Target, a cysteine methyltransferase from an Anaerolineae bacterium: MPERNFFEKVWLVTLQIPRGRVTWYGAIAEMLDAPRAARTVGWALNALTPEQSQRIPWQRVINKAGRCSIRHAGLTPDDQQALLEEEGIEFDERGYTDFGRFGWEGLTPEEVRELLARGRLPWETDSISG

Starting nanobody: QVQLQESGGGLVQAGGSLRLSCAASGRTDRILISGWFRQAPGKEREFVAAVNWNDGSTYYADSVKGRFTISRDNAKNTVFLQMNSLKPEDTAVYYCAGLRFFRTTSIEGYYDYWGKGTQVTVSS

Residues are numbered sequentially along each chain, without an antibody numbering scheme. Nothing was measured in a laboratory: the structures and the effect of each mutation were all computed predictions.

The site brought together target residues in helices, including Leu15, Gln16, Arg60, Glu111, Glu114, Leu115 and Arg118, and loop residues such as Pro18 and Arg120. In the starting complex, the nanobody's CDR1 reached target Leu15, Pro18, Glu105 and Glu111, and CDR2 formed hydrogen bonds with Leu15 and Arg60. CDR3 lay mainly along the target stretch from Glu114 to Thr125.

## Variant 1: T104E

Thr104, in the binder's CDR3, only grazed target Arg120. The mutation to glutamate was predicted to stabilize the complex and became part of the parent sequence, the best design so far. Glu104 made only light contact with target Arg120 and Ile128, so the gain may have come from placing a negative charge near the arginine.

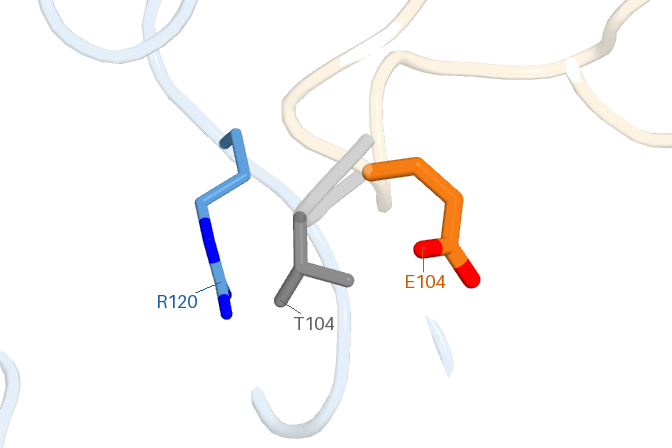
T104E beside target Arg120, with the old side chain in gray, the new one in orange and the target in blue. The close-ups each come from a single predicted structure, whose polar contacts are dashed; the text follows the consensus of the predictions, so the two can differ.

## Variant 2: F101Y

Binder Phe101, in CDR3, rested against target Glu114, Leu115, Arg118 and Gly119. With tyrosine there, predicted affinity was far lower, and the complex could not be modelled reliably. Tyrosine adds only a hydroxyl, which suggests that this patch had little room or no suitable partner for it.

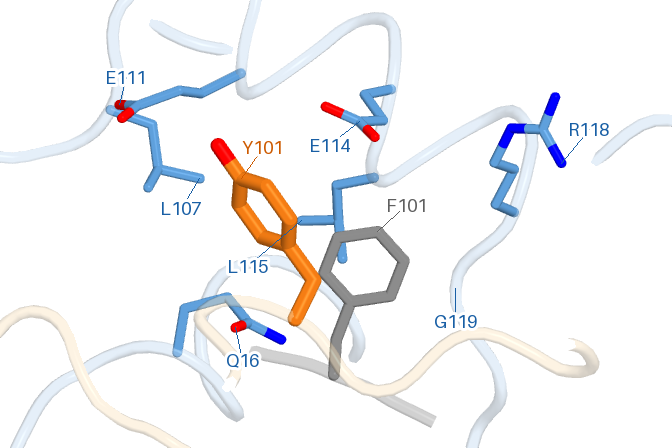
F101Y among target residues including Glu114, Leu115, Arg118 and Gly119.

## Variant 3: L32Y

Leu32 of the binder's CDR1 lightly touched target Leu15 and Gln16 in the parent complex. Tyrosine was expected to hurt badly. No dependable binding arrangement emerged, possibly because the larger ring crowded the interface or neighbouring binder loops.

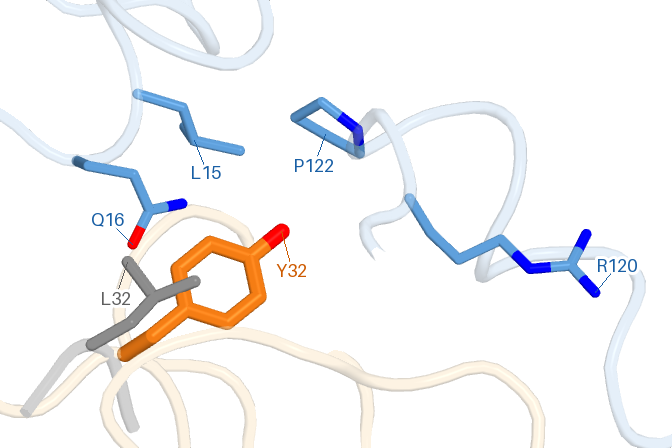
L32Y with target Leu15, Gln16, Arg120 and Pro122.

## Variant 4: D55Y

In CDR2, binder Asp55 brushed target Gln54 and Arg55. Its replacement by tyrosine was predicted to destabilize the complex severely, leaving the binder's placement uncertain. Despite its slight contact, the aspartate may have supplied useful attraction to the target arginine.

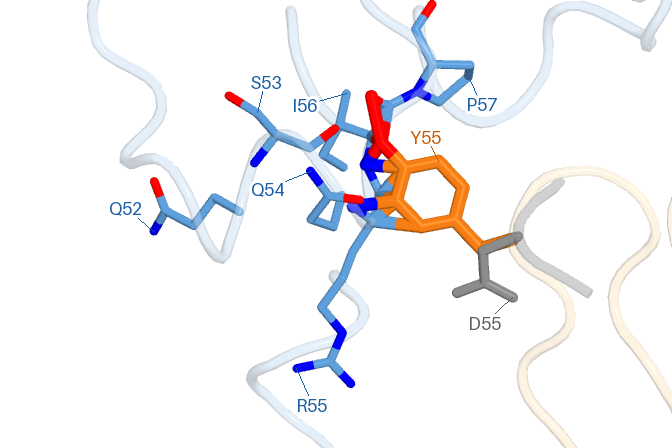
D55Y alongside the target segment from Gln52 to Pro57.

## Variant 5: Y59L

Binder Tyr59, also in CDR2, had no consistent contact with the target. Leucine was predicted to be very harmful and gave no trustworthy model of the complex. The parent's contacts did not explain this loss.

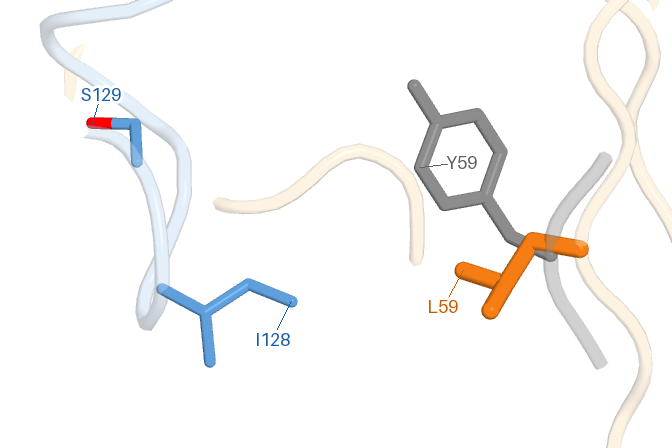
Y59L with target Ile128 and Ser129.

## Variant 6: F101M

Methionine replaced the ring of binder Phe101, which lay on target Glu114, Leu115, Arg118 and Gly119. Predicted affinity fell sharply, and new contacts could not be assigned. Methionine is hydrophobic but flexible, so nonpolar character alone was apparently insufficient here.

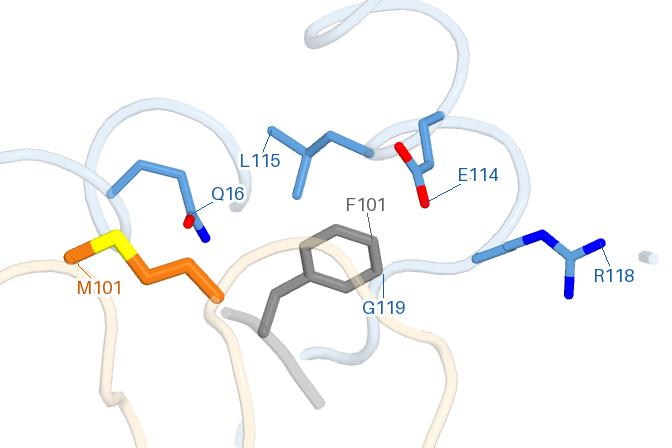
F101M with target Gln16, Glu114, Leu115, Arg118 and Gly119.

## Variant 7: R100P

Arg100 in the binder's CDR3 formed a backbone hydrogen bond to target Gln16 and a salt bridge with target Glu114, while lying near the like-charged target Arg118. Proline was expected to hurt greatly, and no clear binding mode remained. It removes the charge and the backbone NH and restricts loop geometry, any of which could have contributed.

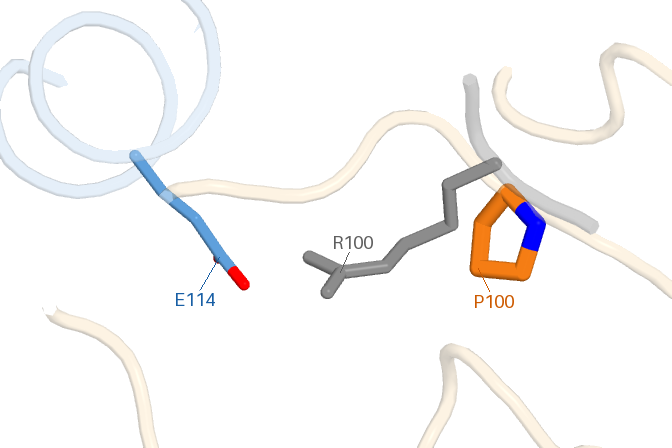
R100P laid onto the parent's pose, with target Glu114.

## Variant 8: F101W

Tryptophan took the place of binder Phe101 against target Glu114, Leu115, Arg118 and Gly119. It was predicted to destabilize the complex strongly, with no reliable placement of the binder. Together with the tyrosine and methionine results, this suggested that the particular size and shape of phenylalanine mattered.

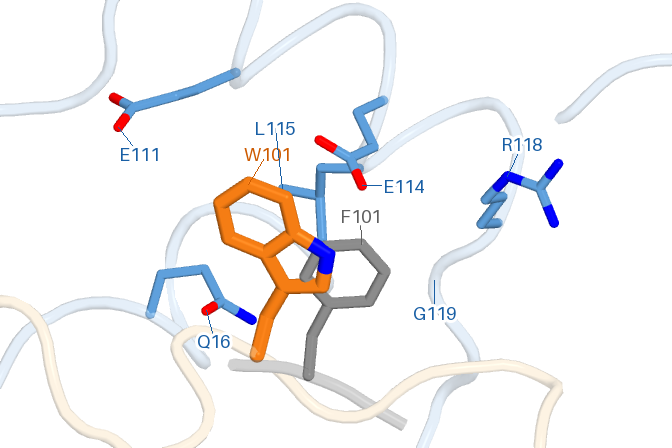
F101W among target residues including Gln16, Glu114, Leu115 and Arg118.

## Variant 9: R100N

Binder Arg100, the partner of target Gln16 and Glu114, was changed to asparagine. Predicted affinity was much lower, and the interface was poorly defined. Asparagine retains an ordinary backbone, so the loss it shared with proline pointed to the long, positive side chain that reached target Glu114.

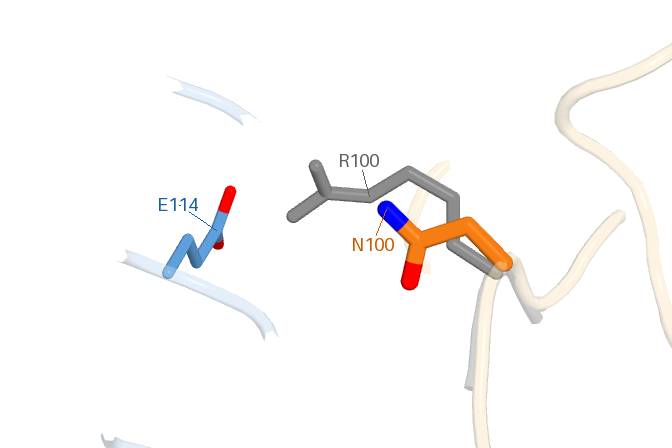
R100N with target Glu114.

## Variant 10: N54L

Asn54 in the binder's CDR2 hydrogen-bonded to target Arg60 and the backbone of target Leu15, and leaned on target Pro57. Leucine was predicted to be highly harmful and yielded no convincing complex. It is similar in size, but its side chain cannot form either hydrogen bond, which probably accounted for the loss.

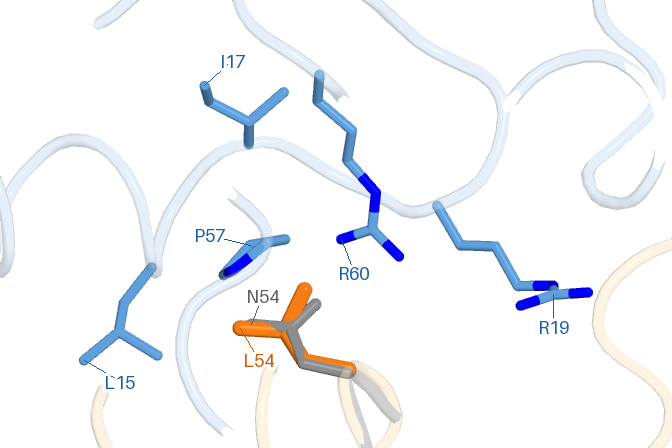
N54L laid onto the parent's pose, with target residues including Leu15, Pro57 and Arg60.

## Variant 11: N54Q

Glutamine was substituted for binder Asn54, whose amide linked target Leu15 and Arg60. This mutation was expected to hurt severely, and its contacts could not be established. Glutamine keeps the amide but adds a methylene, implying that the hydrogen bonds depended on reach as well as chemistry.

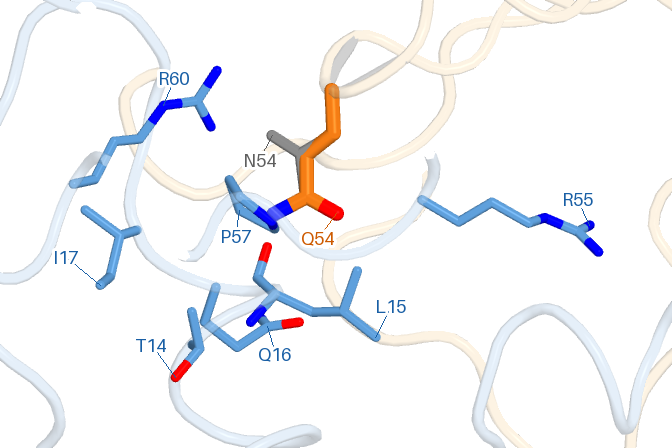
N54Q laid onto the parent's pose, with target residues including Leu15, Gln16, Pro57 and Arg60.

## Variant 12: D55G

Glycine removed the side chain of binder Asp55, which had skimmed target Gln54 and Arg55. Predicted affinity dropped steeply, and the binder had no well-defined position. Since both a bulky and a minimal replacement fared poorly, loss of the carboxylate was a plausible common cause.

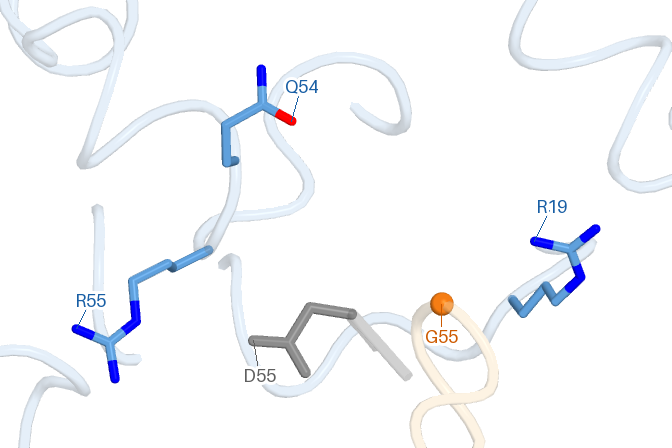
D55G with target Arg19, Gln54 and Arg55.

## Variant 13: F101E

Binder Phe101, seated on target Glu114, Leu115, Arg118 and Gly119, was mutated to glutamate. The change was predicted to be harmful, though less so than the other substitutions here. Loss of the ring's fit was again a likely cause, but without a reliable structure the milder penalty remained unexplained.

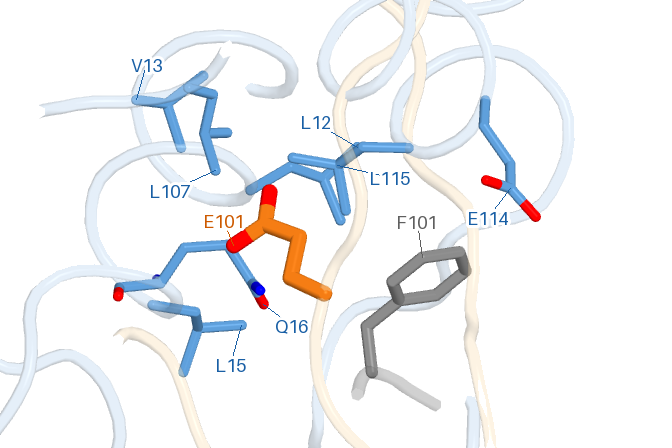
F101E laid onto the parent's pose, with target residues including Leu15, Gln16, Glu114 and Leu115.

## Variant 14: R27K

Arg27 of the binder's CDR1 formed a salt bridge with target Glu105. Lysine was expected to help, and it joined T104E in the parent sequence. Lys27 made no persistent target contact, and binder Asn74 also lost its packing against target Arg19. These contact changes did not account for the gain.

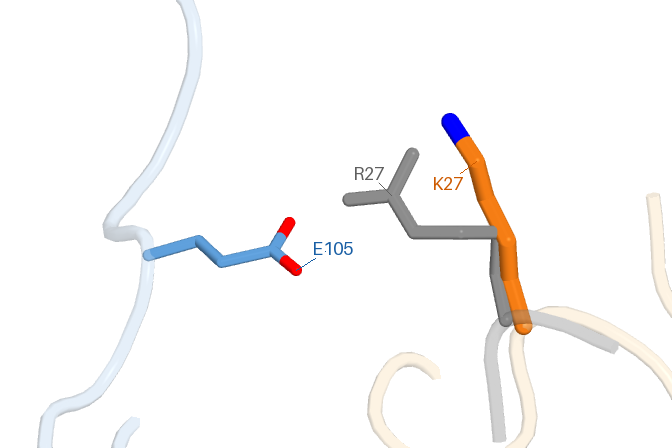
R27K with target Glu105.

## Variant 15: E104A

In the R27K/T104E parent, binder Glu104 lay against target Arg120 and formed a salt bridge with it. Alanine was predicted to destabilize the complex greatly and left the binding geometry unresolved. Glutamate had now outperformed both threonine and alanine, consistent with a preference for negative charge near this arginine.

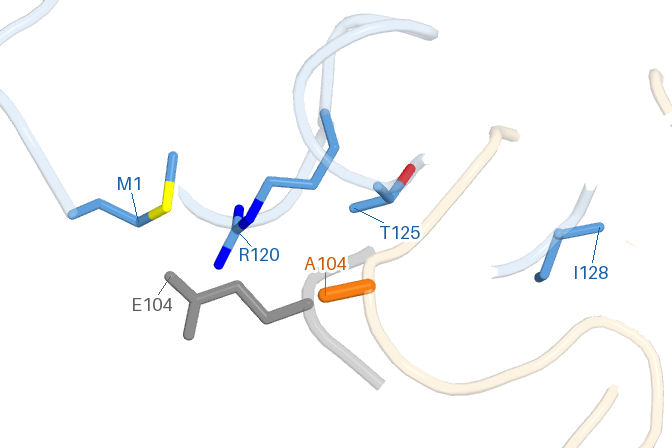
E104A with target Met1, Arg120, Thr125 and Ile128.

## Variant 16: S57Y

Ser57 in the binder's CDR2 made no regular contact with the target. Predicted affinity was higher with tyrosine, which was added to the parent sequence. Tyr57 packed against target Arg55, and binder Tyr59 gained a hydrogen bond to the same residue. The ring probably spanned a gap that serine could not, offering a flat surface suited to an arginine side chain.

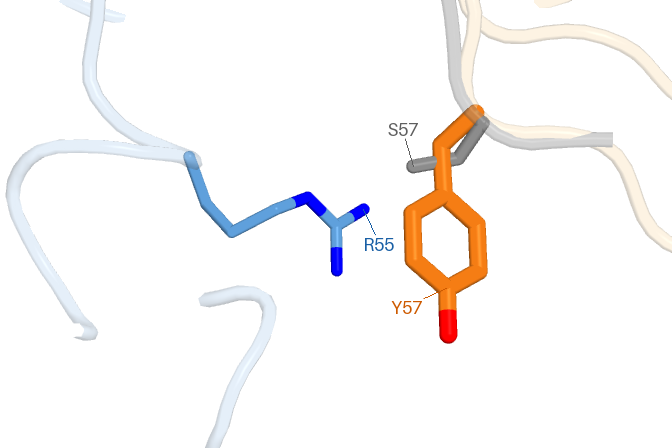
S57Y with target Arg55.

## Variant 17: Y59E

Binder Tyr59, now hydrogen-bonded to target Arg55, was changed to glutamate. The mutation was expected to hurt and was not kept. Glu59 merely grazed target Gly130, while binder Arg30 gained a salt bridge with target Glu105. Despite its complementary charge, glutamate did not take over the contact with target Arg55, perhaps because it lacked tyrosine's reach and rigidity.

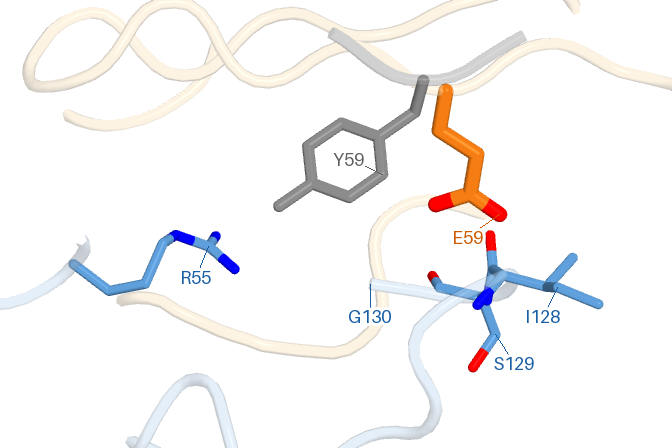
Y59E with target Arg55, Ile128, Ser129 and Gly130.

## Final design and target preferences

The best design carried R27K/S57Y/T104E: QVQLQESGGGLVQAGGSLRLSCAASGKTDRILISGWFRQAPGKEREFVAAVNWNDGYTYYADSVKGRFTISRDNAKNTVFLQMNSLKPEDTAVYYCAGLRFFRETSIEGYYDYWGKGTQVTVSS

Its predicted affinity was far higher than that of the starting nanobody, and its interface was modelled with confidence. Binder Asp55 now formed a salt bridge with target Arg55. Binder Glu104 rested on target Thr125, so its pairing with target Arg120 was not a constant feature.

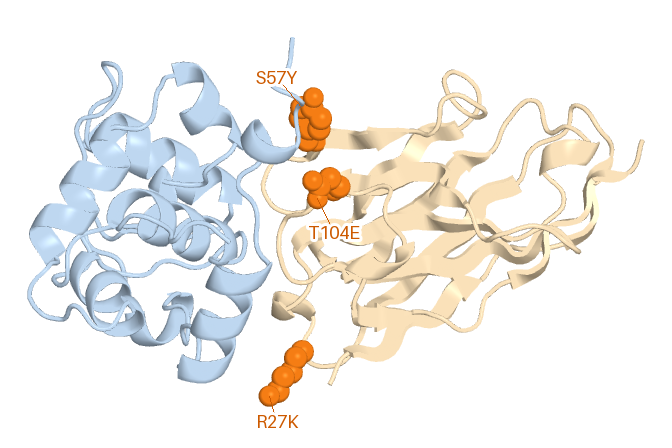
The final complex, with the target in pale blue, the binder in pale orange and the R27K/S57Y/T104E side chains as orange spheres.

In the binder's CDR3, the predictions favored arginine at 100 to pair with target Glu114, phenylalanine at 101 against target Gln16, Glu114 and Leu115, and glutamate at 104. Binder Phe102 and Arg103 also engaged the target between Arg118 and Thr125, while Asp29 and Arg30 in CDR1 met target Pro18 and Glu111, respectively. These four were never varied, so their requirements remained unknown.

In CDR2, the predictions favored the short amide of Asn54 between target Leu15 and Arg60. They also favored surrounding target Arg55 with a negative charge from binder Asp55, a ring from Tyr57 and a hydrogen bond from Tyr59. In CDR1, lysine was preferred to arginine at 27, for no evident structural reason.

The predictions argued against removing the binder's charges at 55, 100 or 104, enlarging Leu32 to tyrosine, or replacing Tyr59 with leucine or glutamate. At positions 54 and 101, they disfavored even such conservative mutations as N54Q and F101Y.